# Designing an antibody Fv against a DUF4351 domain-containing protein

The target was a DUF4351 domain-containing protein from Cyanophyceae.

Target sequence: MSRKDIEVTRRLNSEKEPQAIRDAKEIEARSLILKLLNRRLGNIPDVLLSQIQALSLEQLEAVGEALLDFSTLADLERWLQGQVRG

Starting Fv, heavy (H:) and light (L:) chains, each numbered sequentially: VH: QVQLVQSGAEVKKPGSSVKVSCKASGGNSNIRAASWVRQAPGQGLEWMGGINLIKDTTNYAQKFQGRVTITADESTSTAYMELSSLRSEDTAVYYCARGDDNTTALFAIWGQGTMVTVSS VL: DIQMTQSPSTLSASVGDRVTITCRASRDIFYFLAWYQQKPGKAPKLLIYLAVFLASGVPSRFSGSGSGTEFTLTISSLQPDDFATYYCQQSDSSFPLTFGGGTKVEIK

Backbone model:
């Protein structure tokens, strides 16, 4: 079990919020992340956009940190592939 | 959780150099990026530079260009900052910092700081 | 270089007060701003990133807002643990990274 798996498990166990509040937080985070990615990288291809739509709240927060170092769409692609393997 | 542990305090003479180490341990201890931030006594935070091994880039604030060298050794999970031609104005606490995913622009994780005193 | 100007430099407040700290950027940095808390003798601690996201483990009484050139850190009800110095930091795509001058929150 990786360190990342342990951290994800702890976050899930600590979330006592109603589902509606978690859903609203995901919608707000996704909207902002898409704006930030557009600012950094320009238009996001539909293939990558679909992968972003599938990210959890925790993954949206993580890409928010990672995008600060993105320069190209390839950086985003690499990050997204790491989340699947991850 | 990951921790950044820095080398101990140093007292230096003007004109000499100092090399501060920053070792990552626990959690995701693989060090692929690090930034260095200093704070003179009673003053604010000042970014000095950072290294990103994934992008193979090193960036320095213009103020320190030519005097600072930032390196990292993945095999020991250790980053280094060397500041040469020390002056009394370089007296400060020196911090290493990075993000959770080894980003150089956000500082979620900080070392405990290393006091460097430059005096005759 | 992007200059970050914080106001006020020092703020006196009582436990329970709503505290607001402002940070201005010399040019548009979109949402690329972080807030840190620092206590004497300690390293800074990340509170807010990307202007509005609360960092892991940070109490919900902390919130961030703003975009472009004007940003605000708010503490909805000041607690004893919140007496500290607060710094903003921009991370727009250009180096160098720059910090605001700090806002010291003191007990009234």
């Amino acid at each position: 079990m990786s360190r990342k798996d342990i951290e994800v498990t702890r976050r899930l166990n600590s979330e006592k919020e109603p589902q509606a509040i978690r859903d609203a937080k995901e919608i707000e985070a996704r909207s902002l992340i898409l704006k930030l990615l557009n600012r950094r990288l320009g238009n996001i291809p539909d293939v990558l956009l679909s992968q972003i739509q599938a990210l959890s709240l925790e993954q949206l927060e993580a890409v928010g940190e990672a995008l600060l170092d993105f320069s190209t769409l390839a950086d985003l692609e690499r990050w997204l592939q790491g989340q699947v393997r991850g | 959780q990951v921790q950044l542990v820095q080398s101990g305090a140093e007292v230096k003479k003007p004109g000499s150099s100092v090399k501060v180490s920053c070792k990552a341990s626990g959690g995701n201890s693989n060090i692929r990026a690090a930034s260095w931030v200093r704070q003179a006594p009673g003053q604010g935070l000042e970014w000095m530079g950072g290294i990103n091994l994934i992008k193979d880039t090193t960036n320095y604030a213009q103020k320190f260009q030519g005097r600072v060298t930032i390196t990292a050794d993945e095999s020991t999970s250790t980053a280094y900052m060397e500041l040469s031609s020390l002056r009394s104005e370089d007296t400060a606490v020196y911090y290493c910092a990075r993000g959770d995913d080894n980003t150089t622009a956000l500082f979620a994780i900080w070392g405990q700081g290393t006091m460097v005193t430059v005096s005759s | 270089d992007i200059q970050m100007t914080q106001s006020p430099s020092t703020l006196s407040a009582s436990v329970g007060d709503r505290v607001t700290i402002t940070c201005r950027a010399s040019r548009d940095i979109f949402y690329f701003l972080a807030w840190y808390q620092q206590k004497p003798g300690k390293a800074p601690k990340l509170l807010i990133y990307l202007a509005v996201f609360l960092a892991s483990g940070v109490p919900s009484r902390f919130s961030g807002s703003g975009s472009g050139t004007e940003f605000t850190l708010t503490i909805s009800s000041l607690q004893p643990d919140d007496f500290a110095t607060y710094y903003c930091q921009q991370s727009d795509s250009s180096f160098p990274l720059t910090f605001g001058g700090g806002t010291k929150v003191e007990i009234k």

All structures and binding outcomes here were computed rather than measured.

## CDR-H3 and the neighbouring light-chain loops

The first design changed H:Asp101 to Phe and L:Asp28 to Leu, and it underperformed the starting Fv in silico. The new ring packed against the target's Ala62 and Glu65 (target residues carry no prefix), which the aspartate had only grazed. L:Leu28 remained at the fringe of Arg39, without a charge to complement it. The added packing evidently did not repay the loss of the acidic side chains.

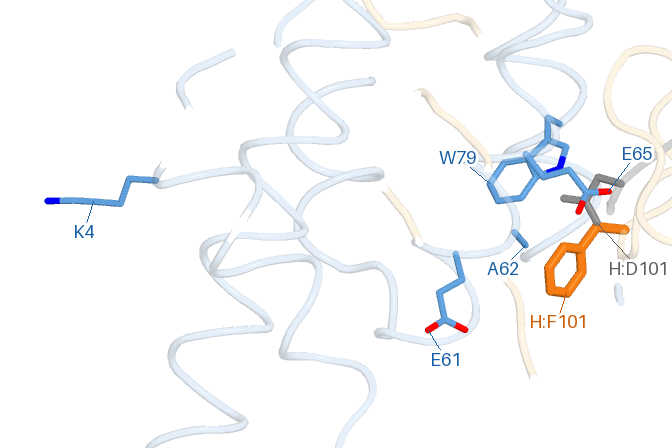
H:Asp101 to Phe near target Ala62, Glu65 and Trp79, with the old side chain in gray, the new one in orange and target residues in blue. In every panel, a dashed line is a polar contact in that particular model; the text counts only contacts that most of the models share.

Changing H:Asp100 to Glu and L:Ser93 to Lys was expected to enhance affinity, and this design became the parent, the best so far and the base for further edits. H:Asp100 had held its negative charge close to Glu65. The longer glutamate kept the backbone hydrogen bond to that residue without the close approach of like charges, a plausible source of the gain. H:Asp101 also gained a backbone hydrogen bond to Glu65, while L:Lys93 only brushed Arg39 and Arg40.

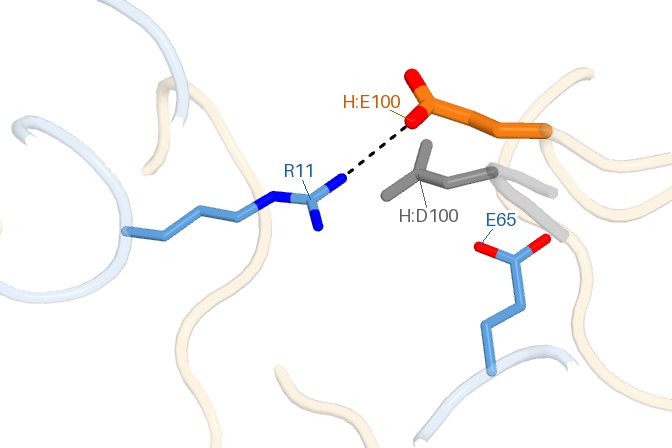
H:Asp100 to Glu, with target Arg11 and Glu65.

With H:Thr103 to His and L:Phe32 to Asp, the next design underperformed the parent by a wide margin in silico. No reliable binding geometry emerged. H:Thr103 had hydrogen-bonded to Glu65, and L:Phe32 had lain against Leu36, Arg39, Arg40, Leu67 and Leu68. A small charged group is a poor substitute for a ring among leucines, which may explain the result.

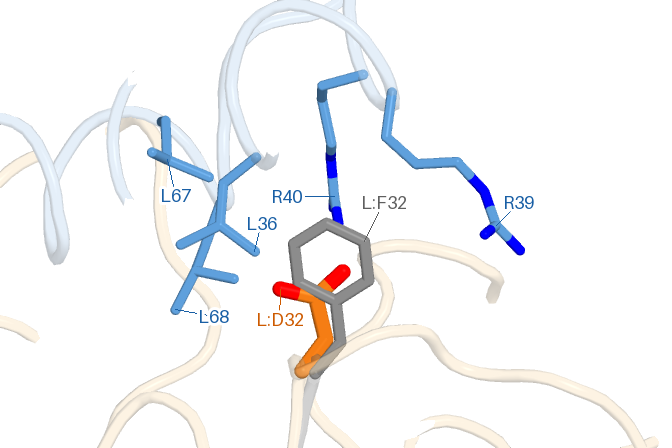
L:Phe32 to Asp, laid onto the parent's pose, with target Leu36, Arg39, Arg40, Leu67 and Leu68.

The pairing of H:Glu100 to Pro with H:Thr103 to Leu was expected to reduce affinity. Proline, which has no backbone NH, lost the hydrogen bond to Glu65. Leucine packed against Glu65, Ala66 and Asp69 but could not replace the threonine's hydrogen bond. The binder shifted, and the bonds from H:Asn52 to Asp69 and from H:Asp101 to Glu65 disappeared, suggesting that this loop depended on polar contacts for its placement.

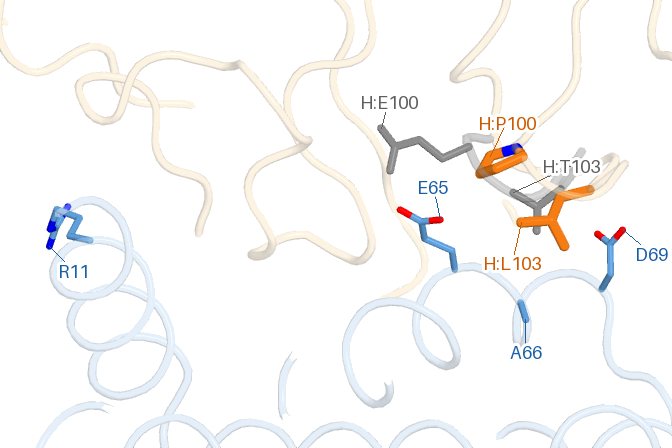
H:Thr103 to Leu and H:Glu100 to Pro, with target Glu65, Ala66 and Asp69.

## The far end of CDR-H3 and CDR-L2

A design carrying H:Ala105 to Thr and H:Ala108 to Arg outperformed the parent in silico and replaced it. H:Ala105 had rested on Leu68, whereas the threonine hydrogen-bonded to Asp69. H:Arg108 reached from a position with no stable contact to form a salt bridge with Glu65. Both edits gave the target's carboxylates a partner, and either could have helped. L:Asp92 also gained a salt bridge with Arg40, although H:Asp101 lost its bond to Glu65.

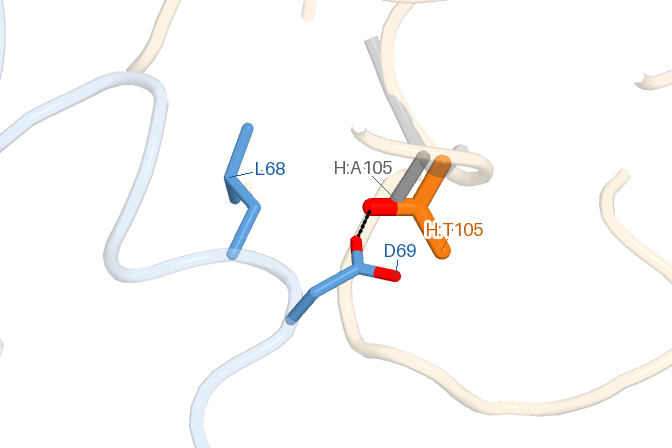
H:Ala105 to Thr, with target Leu68 and Asp69.

Next came H:Gly99 to Leu with H:Leu106 to Ala, which was expected to reduce affinity sharply. The complex could not be modelled with confidence. H:Leu106 had packed against Glu65 and Leu68, a reach that alanine lacks, while the glycine had barely met Glu65. Lost packing at one position and crowding at the other were both possible causes.

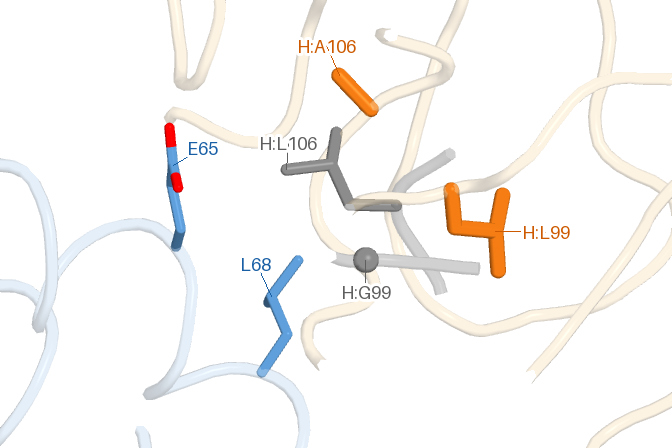
H:Leu106 to Ala and H:Gly99 to Leu, with target Glu65 and Leu68.

The edits H:Leu106 to Met and L:Phe53 to Tyr underperformed heavily in silico. Methionine kept the leucine's partners, but tyrosine retained only Leu32 from a patch that had included Ala29 and Ile33, perhaps because its hydroxyl suited that nonpolar surface poorly. L:Tyr49 lost its hydrogen bond to the Glu61 backbone, and the salt bridge from L:Asp92 to Arg40 broke, although L:Asp28 gained one with Arg39. Even conservative edits could apparently unsettle distant contacts.

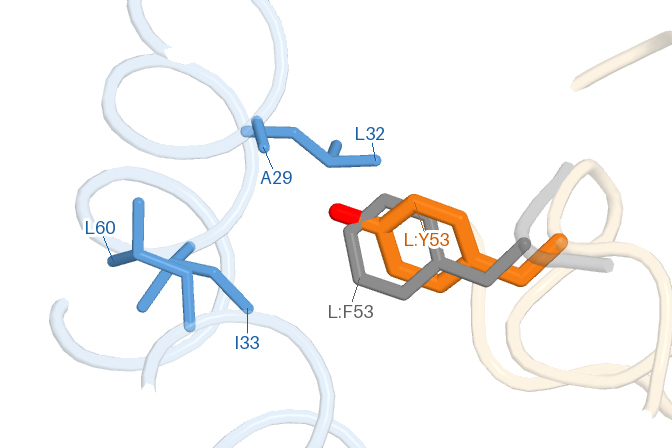
L:Phe53 to Tyr, with target Ala29, Leu32, Ile33 and Leu60.

Combining L:Ala55 to Ser with L:Ser91 to Thr was expected to enhance affinity, and both edits were carried forward. The contacts did not explain why. Neither residue at L:55 held the target steadily, and L:Thr91 only skimmed Arg40 and Leu68, where the serine had made a backbone hydrogen bond to Arg40.

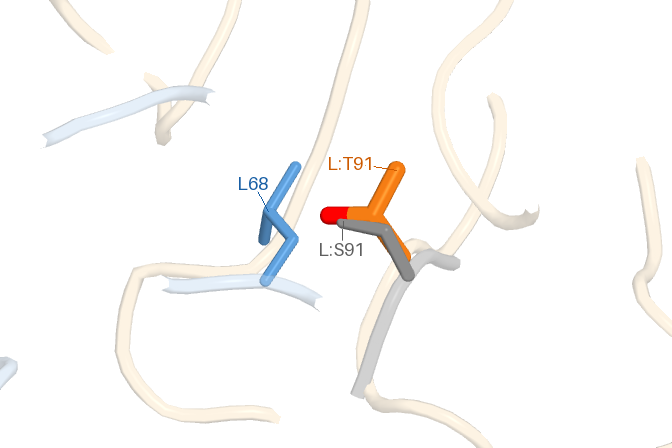
L:Ser91 to Thr, with target Leu68.

## CDR-L1 and the heavy-chain loops

Changing H:Leu106 to Ser, L:Phe30 to Asp and L:Tyr49 to Asp gave a design that greatly underperformed the parent in silico. It had no dependable pose. The leucine had covered Glu65 and Leu68, the phenylalanine Lys35, Leu36 and Arg39, and the framework tyrosine Gly64 and Glu65. Small polar replacements probably stripped away too much packing, and L:Asp49 also risked repulsion from Glu61 and Glu65.

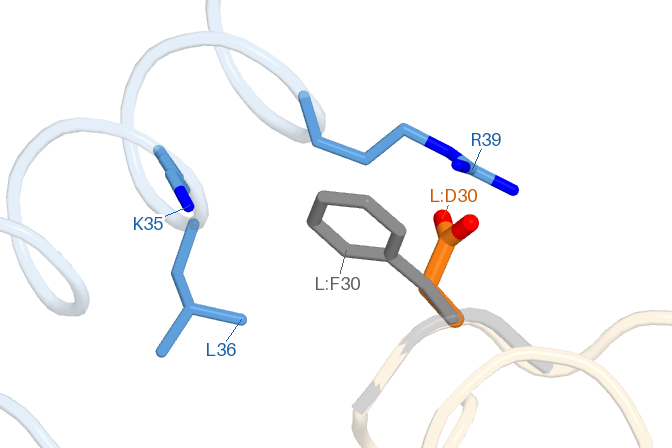
L:Phe30 to Asp, laid onto the parent's pose, with target Lys35, Leu36 and Arg39.

L:Phe30 to Asp appeared again, now with H:Lys55 to Glu, and the pair was expected to reduce affinity. L:Asp30 formed a salt bridge with Arg39 but gave up the ring's packing on Lys35 and Leu36. H:Lys55 had lain loosely beside Asp69, Ser71 and Asp75, an acidic neighbourhood unlikely to welcome glutamate. The new salt bridge did not appear to offset these costs.

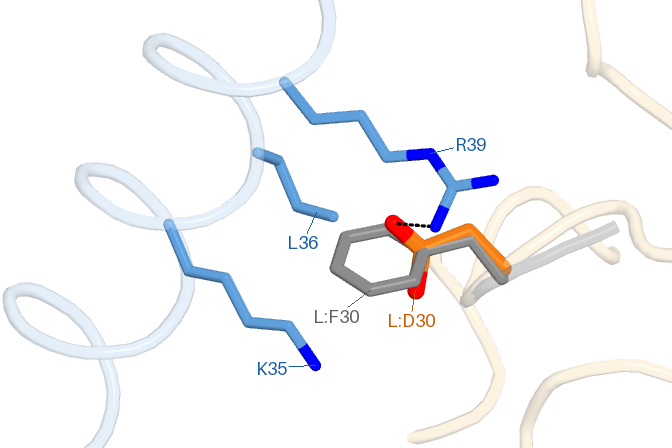
L:Phe30 to Asp, with target Lys35, Leu36 and Arg39.

When H:Thr103 to His was paired with L:Asp28 to Gln, the design underperformed in silico. The threonine had packed on Leu68 in this parent, whereas histidine lay against Glu65, Ala66 and Asp69 and hydrogen-bonded to the last. Neutral L:Gln28 lost the salt bridge with Arg39, a likely cost. Because histidine was accommodated here, the earlier loss of a pose pointed more toward L:Phe32 to Asp, though the parents differed.

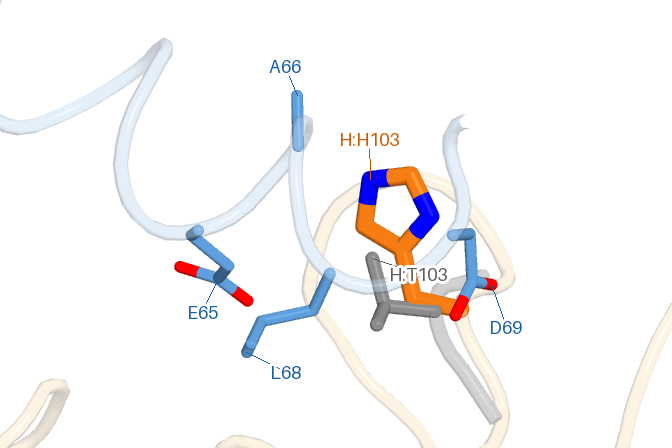
H:Thr103 to His, with target Glu65, Ala66, Leu68 and Asp69.

Together, H:Gly99 to Thr, H:Thr104 to Glu and L:Phe30 to Tyr were expected to reduce affinity. H:Thr99 packed against Glu65, but its neighbour H:Glu100 lost its backbone bond to that residue. H:Glu104 exchanged a backbone hydrogen bond to Asp69 for a close encounter between negative charges. L:Tyr30 kept Leu36 and Arg39 but let go of Lys35. Any of these changes could have contributed.

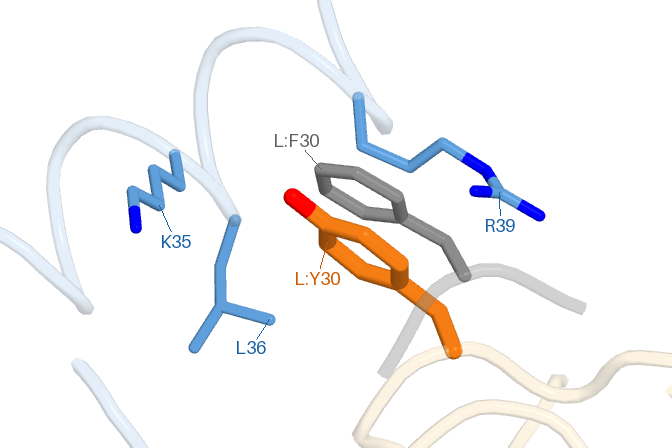
L:Phe30 to Tyr, with target Lys35, Leu36 and Arg39.

A large shortfall in silico followed H:Thr103 to Val and L:Thr91 to Tyr, with the design far underperforming the parent. No trustworthy pose was found. Valine preserved the shape of the threonine that had touched Leu68, but removed its hydroxyl. Tyrosine put a large ring where a small residue had just reached Arg40 and Leu68, so crowding was a reasonable, unproven explanation.

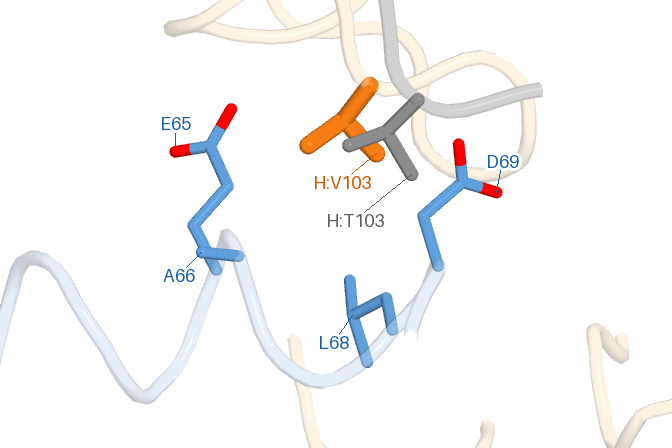
H:Thr103 to Val, with target Glu65, Ala66, Leu68 and Asp69.

Affinity was expected to be much reduced by L:Tyr31 to Arg with L:Asp92 to Glu. The tyrosine had spanned Leu32 and Leu36, while arginine held only Leu32. L:Glu92 kept the negative charge but lost the salt bridge with Arg40, suggesting that side-chain length mattered as well as charge.

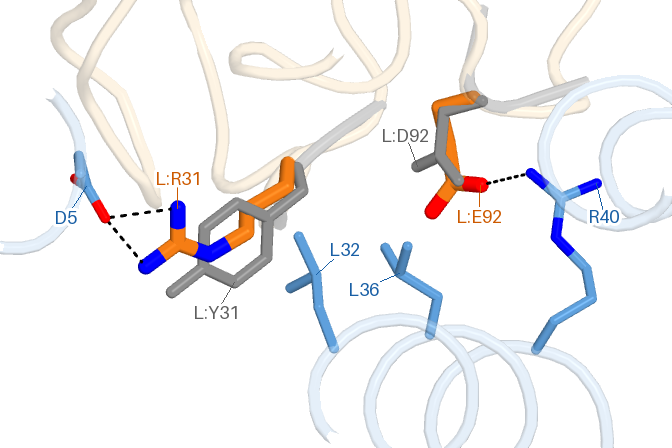
L:Tyr31 to Arg and L:Asp92 to Glu, with the parent laid onto the new pose and target Leu32, Leu36 and Arg40 drawn.

The design with H:Thr105 to Ile and L:Tyr31 to Ile also underperformed by far in silico. H:Ile105 packed on Leu68 but had no hydroxyl to offer Asp69, which the threonine had only lightly touched in this parent. L:Ile31 held Leu36 and lost Leu32, and L:Tyr49 came away from Gly64 and Glu65. Neither replacement tried at L:31 spanned both leucines, which suggested a need for the broad ring.

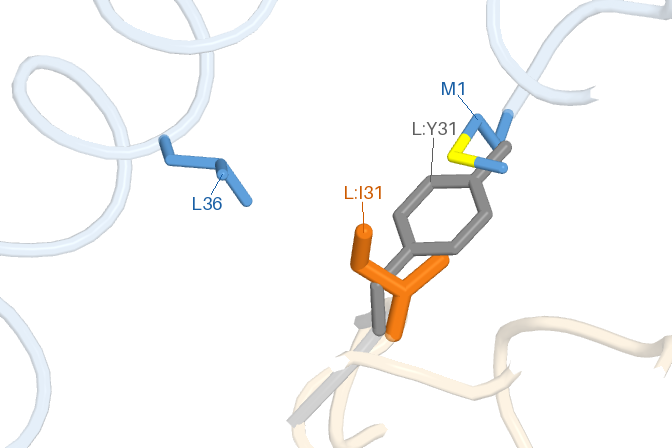
L:Tyr31 to Ile, with the parent laid onto the new pose and target Met1 and Leu36 drawn.

## CDR-L2 and CDR-L3

Within CDR-L2, L:Leu50 to Val, L:Val52 to Leu and L:Phe53 to Trp together outperformed the parent in silico and were kept. Tryptophan preserved the packing on Ala29, Leu32 and Ile33 and extended it to Leu60 and Glu61. The shorter L:Val50 stayed on Leu36 but left Gly64, perhaps making room, and L:Leu52 remained marginal. H:Thr105 again hydrogen-bonded to Asp69. The wider aromatic surface was the most evident gain, though it was not tested alone.

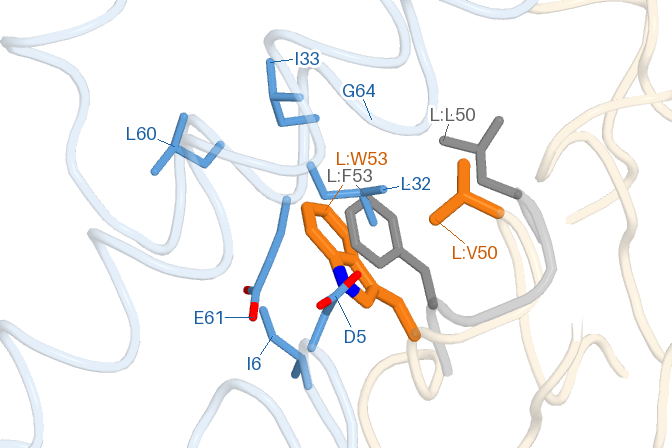
L:Phe53 to Trp and L:Leu50 to Val, with target Leu32, Ile33, Leu60, Glu61 and Gly64.

Changing L:Trp53 to Val and L:Lys93 to Glu was expected to reduce affinity. Valine scarcely reached the patch that tryptophan had covered. In this parent, L:Lys93 hydrogen-bonded to Ser71 and to the backbone of Asp69 and Phe70, and glutamate traded those bonds for a salt bridge with Arg40. H:Lys55 also lost a salt bridge with Asp75. The losses apparently outweighed the new charge pair.

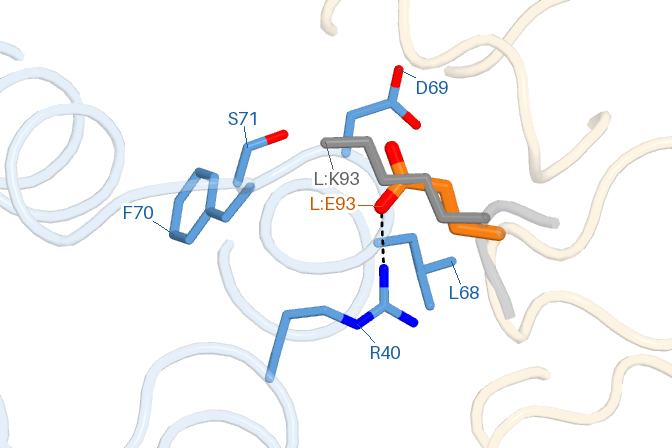
L:Lys93 to Glu, with target Arg40, Asp69, Phe70 and Ser71.

## The whole interface

The design that introduced L:Trp53 was the best overall. It far outperformed the starting Fv in silico, with a confidently predicted interface. It carried H:Glu100, H:Thr105, H:Arg108, L:Val50, L:Leu52, L:Trp53, L:Ser55, L:Thr91 and L:Lys93.

Final sequence: VH: QVQLVQSGAEVKKPGSSVKVSCKASGGNSNIRAASWVRQAPGQGLEWMGGINLIKDTTNYAQKFQGRVTITADESTSTAYMELSSLRSEDTAVYYCARGEDNTTTLFRIWGQGTMVTVSS VL: DIQMTQSPSTLSASVGDRVTITCRASRDIFYFLAWYQQKPGKAPKLLIYVALWLSSGVPSRFSGSGSGTEFTLTISSLQPDDFATYYCQQTDKSFPLTFGGGTKVEIK

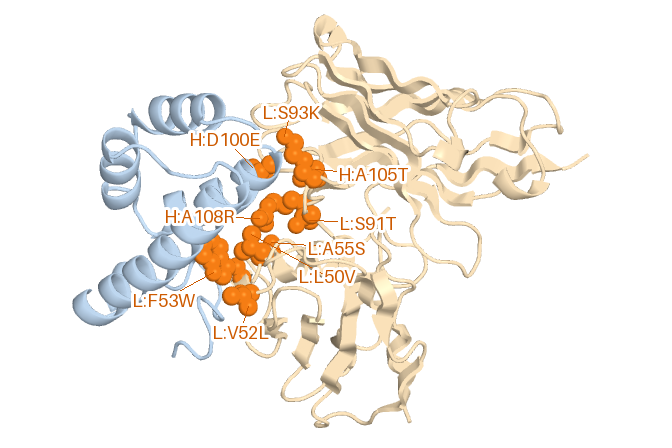
The final complex, with the target in pale blue, the binder in pale orange and side chains that differ from the start as orange spheres.

## What this target wants

Since edits came in groups, the preferences at single positions are inferences. Over the target's helical surface, the predictions favored broad aromatic side chains: L:Phe30, L:Tyr31 and L:Phe32 around Leu36, L:Trp53 across Ala29, Leu32, Ile33 and Leu60, and L:Tyr49 against Gly64 and Glu65. They also favored leucine at H:106, beside Leu68, where every design with a substitute fared much worse.

Around Glu65, Asp69 and Asp75, the predictions favored hydrogen-bond donors and positive charge, supplied by threonines at H:103 to H:105, H:Arg108, H:Lys55 and L:Lys93. At H:100, glutamate kept the backbone bond to Glu65 with less apparent repulsion than aspartate. Near Arg39 and Arg40, aspartates at L:28 and L:92 were preferred to the alternatives tried.

The predictions argued against shrinking the aromatic residues or adding charge or a hydroxyl to them, placing new acids beside the target's acidic patch, putting proline at H:100, and adding bulk at H:Gly99 or a ring at L:91. Designs that gained a salt bridge while giving up established packing or hydrogen bonds elsewhere could still be predicted to bind less well.